# Designing a minibinder against nitrate reductase

The target is a nitrate reductase sequence from Hyphomicrobiales, possibly a single domain of the protein. Its site spans several strands, their adjoining loops and one side of a helix.

Target sequence: MSNTFVNPLSRGTPGVVNKARAIKQWAREQLALPDWAVVSVNELACHLPGCPPKETVVLVMRDGATMQVSIHKAMQQVTEDDIADAFASMRGRENGS

Starting binder, a helical design of 63 residues: ELEELLDALMALTDEPGFTPEDFERVVDEAFERYAARMSPIEERNFLAGAQTIFQRFLRRRAS

The predicted pose of the binder on its target:
């Protein structure tokens, strides 16, 4: 069972890699995620009128459950408090803003 | 294309020794490589597909 995985998509050169890793760490700490949980942080362009030009989507994939939050900021502008607030809001409500 | 990315991810999850850390890395690198070429809808569809694949992956490796 000692197979080494080789990632065929390893050519990415992101401009925000360090910030994305910080955001992932903040999400892991906020949710007390196990080591095997997957956190994905992605910056999306928003083309809708009145929408901010960028939003950051944080996706958490864990055992049988998936959580997704959107922060209406470019990834470089996202703070630890933004992450804490986004996930805290999910714990307390199903709908309501 | 998006389908090709999801197919590759599915195939990788079937490899022995593939870990959740590897899954996260592959998803991140796919987005980093293709984000400028995907519409916002395509990116959301990729995330939904990745979620489905991840749940399958966890079920298969659960022990």
């Amino acid at each position: 069972m000692s197979n080494t995985f080789v990632n065929p998509l390893s050519r990415g050169t992101p401009g925000v890699v360090n910030k994305a890793r910080a955001i992932k760490q903040w999400a892991r700490e906020q949710l007390a995620l196990p080591d095997w949980a997957v956190v994905s942080v992605n910056e999306l362009a928003c083309h809708l009128p009145g929408c901010p030009p960028k939003e950051t989507v944080v996706l958490v994939m864990r055992d049988g459950a998936t959580m997704q939050v959107s922060i209406h900021k470019a990834m470089q502008q996202v703070t630890e408090d933004d992450i804490a607030d986004a996930f805290a809001s999910m714990r307390g409500r199903e709908n309501g803003s | 294309e998006l389908e090709e990315l999801l197919d590759a991810l599915m195939a990788l999850t079937d490899e022995p020794g593939f870990t959740p850390e590897d899954f996260e890395r592959v998803v991140d690198e796919a987005f980093e490589r293709y984000a400028a070429r995907m519409s916002p809808i395509e990116e959301r569809n990729f995330l939904a597909g990745a979620q489905t694949i991840f749940q399958r992956f966890l079920r298969r490796r659960a022990s």

All structures and outcomes here are computed predictions, and no binding was measured. Each step mutates the current lead, the best design so far. Residues are the binder's unless marked as the target's.

## Step 1

In helix 2, Phe31 rests on target Asn42; in helix 3, Glu43 meets target Leu44. What does Phe31Trp + Glu43Gln do?

The design is predicted to bind more tightly and becomes the current lead. Both contacts survive, Trp31 also reaches target Leu44, and Leu47 gains target Asn42. The broader ring may cover more surface, though removing a charge beside a leucine could also help.

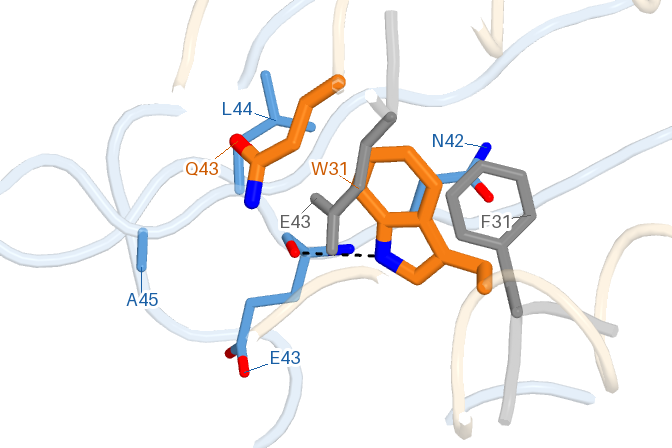
Phe31Trp + Glu43Gln near target Asn42 and Leu44, with old side chains gray, new ones orange and target residues blue. In every panel, a dashed line is a polar contact in that particular model; a bond that most other predictions lack is treated as absent in the text.

## Step 2

Trp31 and Gln43 share target Leu44, while Gln55 in helix 3 hydrogen-bonds to the backbone of target Arg62 and Gly64. How does Trp31His + Gln43Phe + Gln55Pro fare?

It is predicted to bind more weakly, with no reliable placement. Histidine offers less surface and proline tends to break helices, so either could contribute.

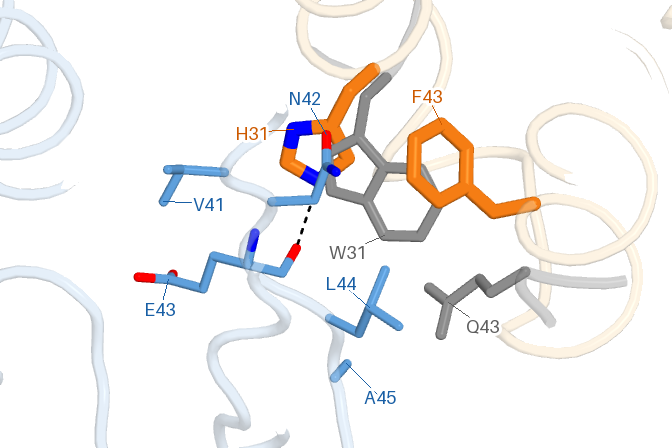
Trp31His + Gln43Phe beside target Asn42 and Leu44.

## Step 3

Pro20, in helix 2, lies against target Trp36. What follows from Pro20Glu?

Predicted binding is about the same, so proline stays. Glutamate also touches that tryptophan, suggesting the contact does not require proline's ring.

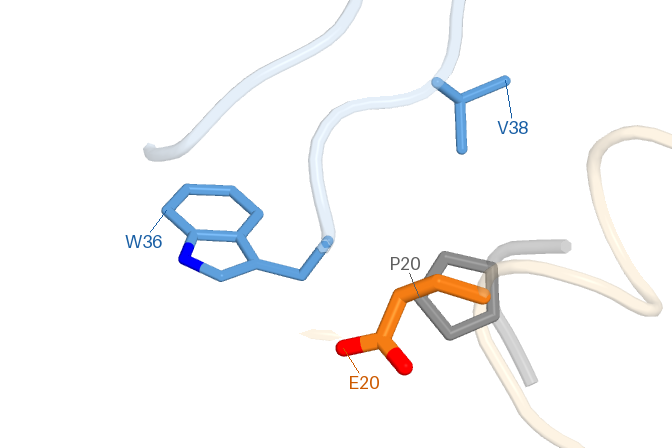
Pro20Glu near target Trp36 and Val38.

## Step 4

Pro20 meets target Trp36, Gln43 meets target Leu44, and Leu58 in helix 3 touches target Trp36, Arg62 and Asp63. What about Pro20Val + Gln43Leu + Leu58Phe?

This variant is predicted to bind more weakly, and its position is uncertain. Phenylalanine might crowd the target's loops, but no single mutation can be blamed.

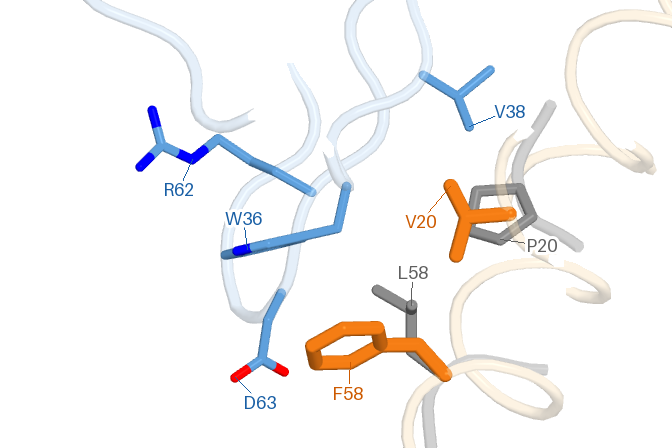
Leu58Phe + Pro20Val around target Trp36, Arg62 and Asp63.

## Step 5

Asp28, in helix 2, forms a salt bridge with target Lys24. What is the effect of Asp28Phe?

The binder is predicted to bind more weakly and cannot be placed with confidence. Phenylalanine cannot pair with lysine's charge, so losing the short acidic side chain is the likely cost.

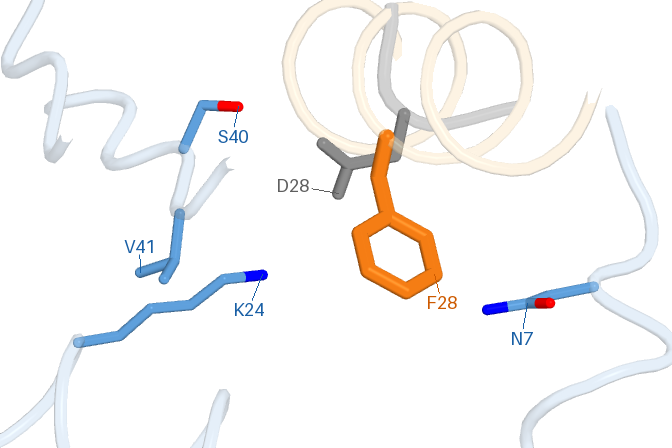
Asp28Phe near target Lys24 and Ser40.

## Step 6

Arg25 in helix 2 has no regular partner, whereas Gln55 bonds to the backbone of target Arg62 and Gly64. How does Arg25Asn + Gln55Phe compare?

Predicted binding hardly changes, and the current lead stands. The binder shifts, with Asn25 grazing target Asn7 and Phe55 resting on target Ala65. Nonpolar contact may offset the lost hydrogen bonds.

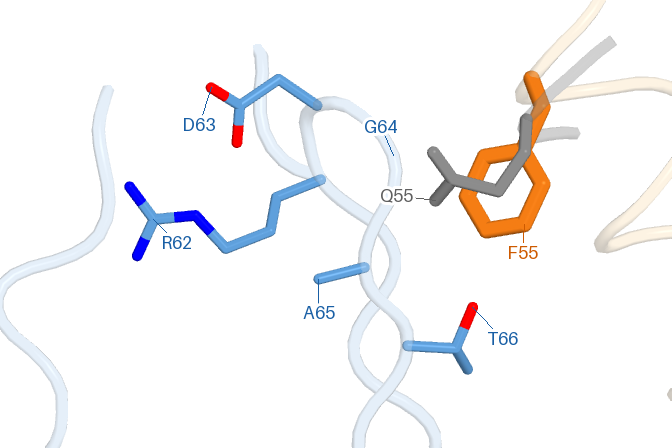
Gln55Phe beside target Arg62 through Thr66.

## Step 7

In helix 3, Arg44 forms a salt bridge with target Glu55, and Phe54 covers target Val38 and Met61. What happens with Arg44Ile + Phe54Tyr?

The pair is predicted to bind more weakly, without a dependable arrangement. Isoleucine cannot make the salt bridge, a plausible cause, although the two mutations are not separated.

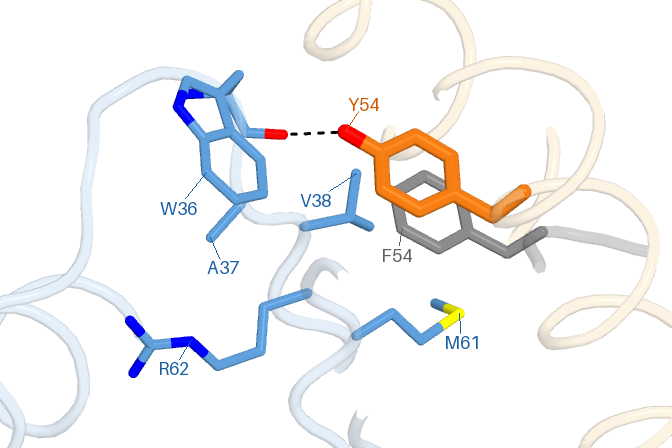
Phe54Tyr near target Val38, Met61 and Arg62.

## Step 8

Phe23 in helix 2 sits against target Val38 and Met61, and Pro40 in helix 3 brushes target Ala45. Where does Phe23Arg + Pro40Gly lead?

It is predicted to bind far more weakly, and no trustworthy complex emerges. Putting a charge on that hydrophobic patch is the likelier problem.

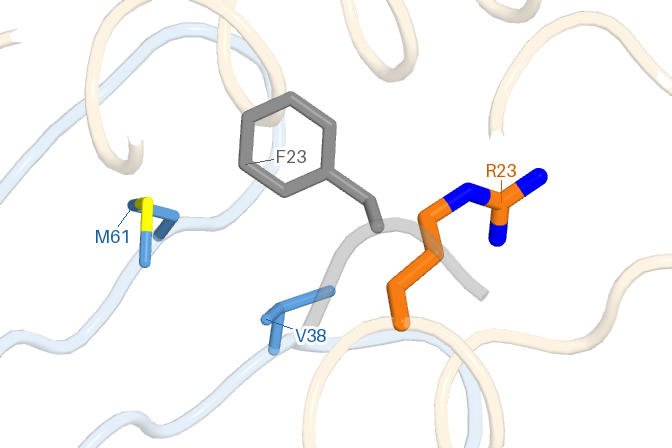
Phe23Arg beside target Val38 and Met61.

## Step 9

Leu58 touches target Trp36, Arg62 and Asp63. What does Leu58Ala do?

The mutant is predicted to bind more tightly and takes over as the current lead. Ala58 keeps only target Asp63, and Gln55 loses its bond to target Gly64. The contacts do not explain the gain; perhaps a small, helix-favoring residue fits more easily here.

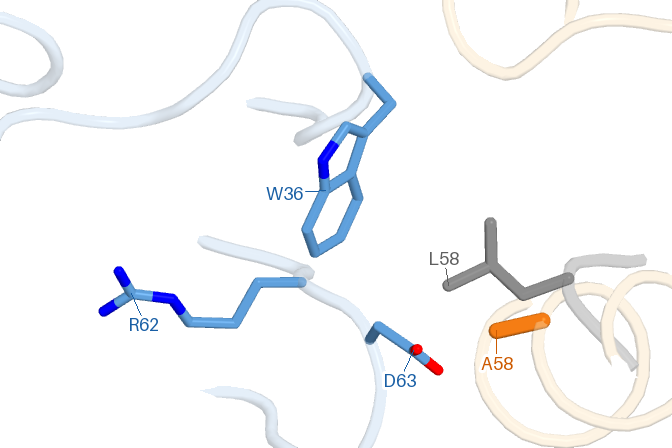
Leu58Ala near target Trp36, Arg62 and Asp63.

## Step 10

Pro20 still contacts target Trp36, and Gln43 target Leu44. How does Pro20Trp + Gln43Met perform?

The design is predicted to bind more weakly. Both partners are retained, but the binder moves. Asp28 and Trp31 gain target Ser40, and Trp31 trades target Leu44 for Val57, while Leu47 loses target Asn42 and Val57. Added bulk may unseat the central packing.

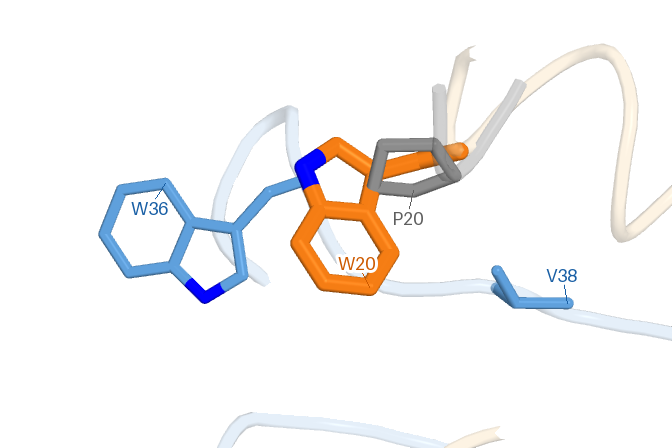
Pro20Trp near target Trp36 and Val38.

## Step 11

Glu24 in helix 2 pairs with target Lys24 and Arg28, touches target Val38 and bonds to the backbone of target Val39. Ala58 meets target Asp63, and Arg61 skims target Trp36. What comes of Glu24Arg + Ala58Leu + Arg61Tyr?

Predicted binding is roughly unchanged, and the mutations are dropped. The binder sits differently, with none of the new residues consistently touching the target. The tie therefore says little about Glu24's worth in the original arrangement.

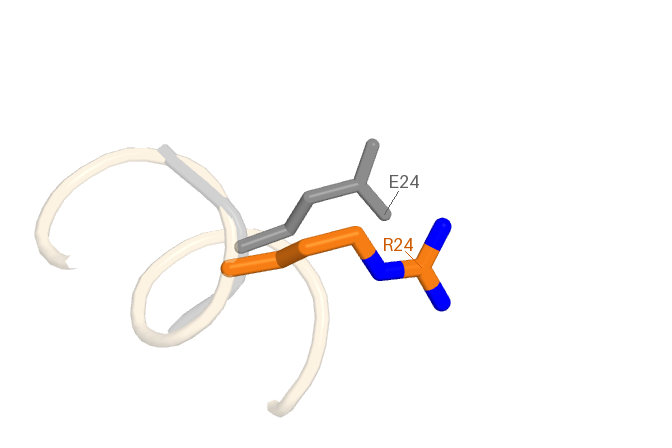
Glu24Arg, with the old binder overlaid on the new pose and no target residue near enough to draw.

## Step 12

Gln51, in helix 3, lies over target Leu59 and Met61 and hydrogen-bonds to target Thr66 and Gln68. Gln55 also touches target Thr66. What results from Gln51Ser + Gln55Thr?

This version is predicted to bind more weakly. Ser51 only grazes target Met61 and Thr66, Thr55 has no lasting contact, and Ala58 loses target Asp63. The replacements are polar but probably too short.

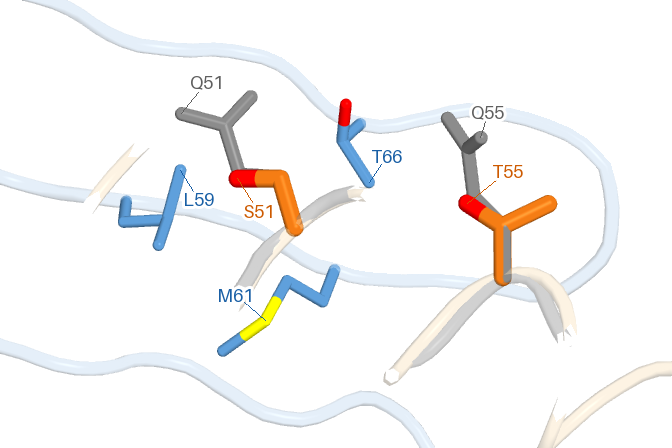
Gln51Ser + Gln55Thr near target Leu59, Met61 and Thr66, with the old binder overlaid on the new pose.

## Step 13

Phe54 contacts target Val38, Met61 and Arg62, while Gln55 rests on target Thr66. How does Phe54Tyr + Gln55Leu fare?

Predicted to bind more tightly, it becomes the current lead. Tyr54 keeps the ring's contacts and hydrogen-bonds to the backbone of target Asp63, while Leu55 spreads across target Gly64, Ala65 and Thr66. Pro40 gains target Cys46, and Ala58 loses target Asp63. Both mutations may improve the grip on this turn, and tyrosine's presence here points toward Arg44Ile as the trouble in step 7.

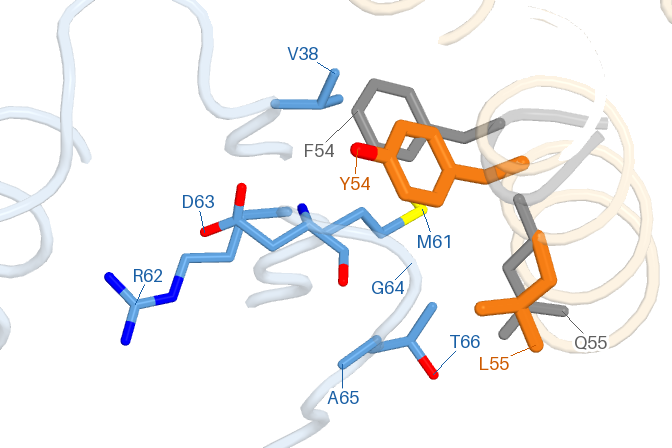
Phe54Tyr + Gln55Leu beside target Val38 and Met61 through Thr66.

## Step 14

Glu24 bridges target Lys24 and Arg28 and bonds to target Val39; Tyr54 bonds to target Asp63. What does Glu24Asp + Tyr54Phe do?

The result is predicted to bind far more weakly. The binder slides, Asp24 keeps only target Val38, and Phe54 keeps only target Met61 and Arg62. Asp28 also loses a bond to target Ser40. Aspartate probably lacks the reach, and phenylalanine lacks the hydroxyl.

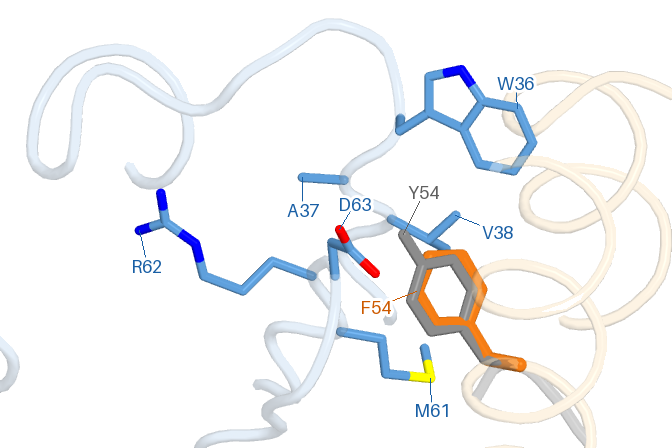
Tyr54Phe near target Val38, Met61 and Asp63, with the old binder overlaid on the new pose.

## Step 15

Ala36 in helix 2 makes no regular target contact, and Ala58 brushes target Gly64. What about Ala36Val + Ala58Met?

Together they are predicted to bind more weakly. Val36 stays clear of the target and Met58 skims target Trp36, while Tyr54 gains a bond to the backbone of target Met61. These contacts leave the loss unexplained, though valine is less suited to helices than alanine.

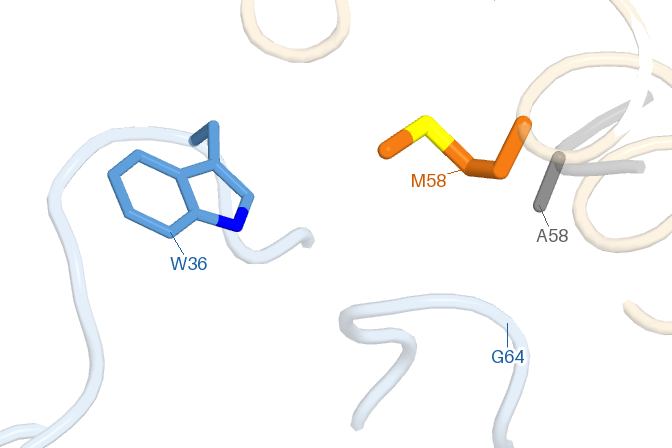
Ala58Met near target Trp36 and Gly64.

## Step 16

Neither Asp7 in helix 1 nor Ile41 in helix 3 consistently touches the target. What is the effect of Asp7Arg + Ile41Arg?

The prediction shows essentially equal binding, so neither is kept. Trp31 picks up target Glu43, but both arginines remain off the interface, probably explaining the indifference.

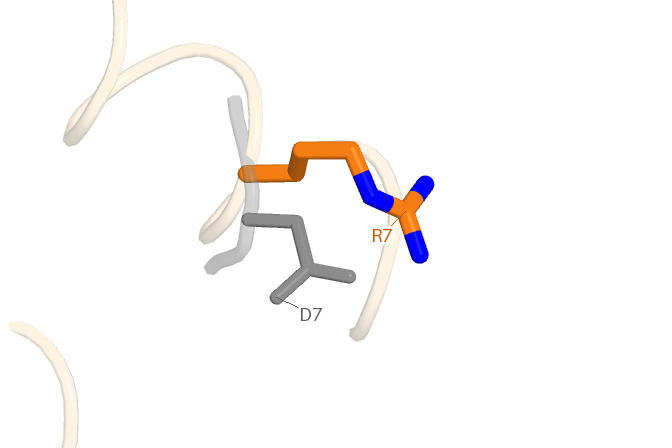
Asp7Arg, with no target residue close enough to show.

## Step 17

Gln43 lightly touches target Leu44 and Ala45, and Leu47 in helix 3 nestles against target Asn42, Val57 and Leu59. How does Gln43Leu + Leu47Ala compare?

It is predicted to bind far more weakly. Leu43 meets target Leu44, but Ala47 reaches only target Leu59. As the binder repositions, Trp31 swaps target Leu44 for Val41 and Leu59, and Gln51 loses target Leu59. Alanine likely leaves this largely hydrophobic patch underfilled.

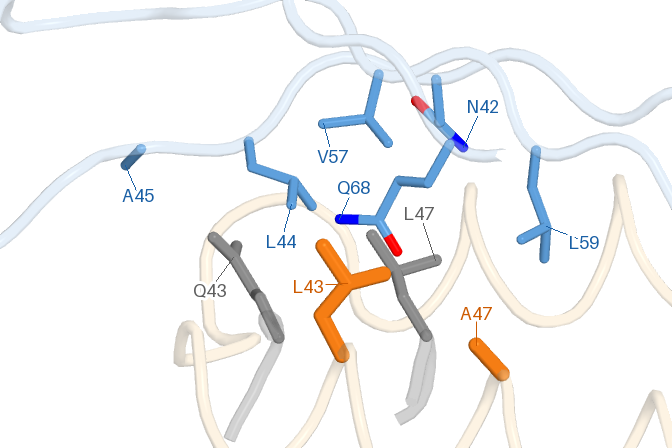
Leu47Ala + Gln43Leu near target Asn42, Leu44, Val57 and Leu59.

## Step 18

Asp28 pairs with target Lys24 and hydrogen-bonds to target Ser40, while Ala58 grazes target Gly64. What happens with Asp28Glu + Ala58Gly?

The design is predicted to bind far more weakly. It settles in another arrangement, where neither new residue holds a target contact. Glutamate may be too long for aspartate's role, or glycine may loosen the helix.

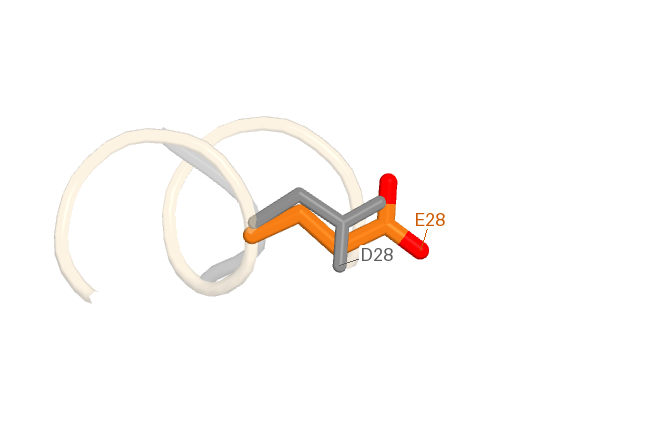
Asp28Glu, with the old binder overlaid on the new pose and no target residue within drawing range.

## Step 19

Glu1, at the binder's tip, has no regular partner. Pro40 touches target Cys46, and Ala50 in helix 3 brushes target Met61. What does Glu1Gly + Pro40Gly + Ala50Val do?

This design is predicted to bind more tightly and becomes the current lead. Val50 presses against target Met61, Gly40 skims target Ala45, and Gly1 remains free. Leu47 gains target Leu44 and Tyr54 bonds to the backbone of target Arg62, though Asp28 loses its bond to target Ser40. Fuller packing around the methionine is a plausible contributor, but is not isolated.

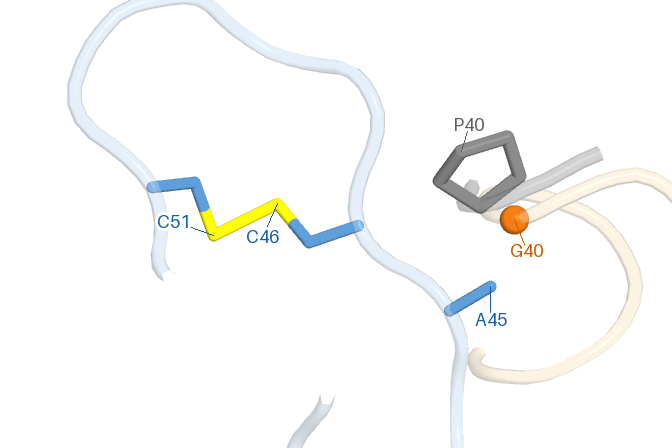
Pro40Gly near target Ala45, Cys46 and Cys51.

## What this target wants

The best design comes from step 19 and carries Glu1Gly + Phe31Trp + Pro40Gly + Glu43Gln + Ala50Val + Phe54Tyr + Gln55Leu + Leu58Ala. It is predicted to bind far more tightly than the start, with a confidently modelled interface.

Final sequence: GLEELLDALMALTDEPGFTPEDFERVVDEAWERYAARMSGIEQRNFLAGVQTIYLRFARRRAS

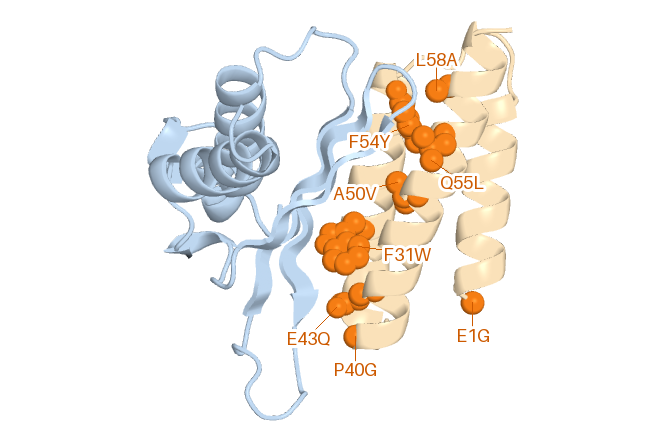
The final complex, with the target pale blue, the binder pale orange and side chains that differ from the start as orange spheres.

The predictions favor hydrophobic coverage of the target's strands: Phe23, Val50 and Tyr54 around target Val38 and Met61, and Trp31 and Leu47 around target Asn42 and Leu44, with Leu47 extending to target Val57 and Leu59.

They also favor polar groups with the proper reach. Glu24 and Asp28 face the basic side chains of the target's helix, Arg44 pairs with target Glu55, and Gln51 bonds to target Thr66 and Gln68. The target's turn from Arg62 to Thr66 suits Tyr54's hydroxyl and Leu55's nonpolar surface, with a small alanine nearby at position 58.

The predictions argue against charging position 23, shortening positions 47 or 51, removing the salt bridges, or swapping the acids at 24 and 28 for ones of different length. Most of these warnings rest on combined mutations; only the loss from Asp28Phe and the gain from Leu58Ala trace to a single change.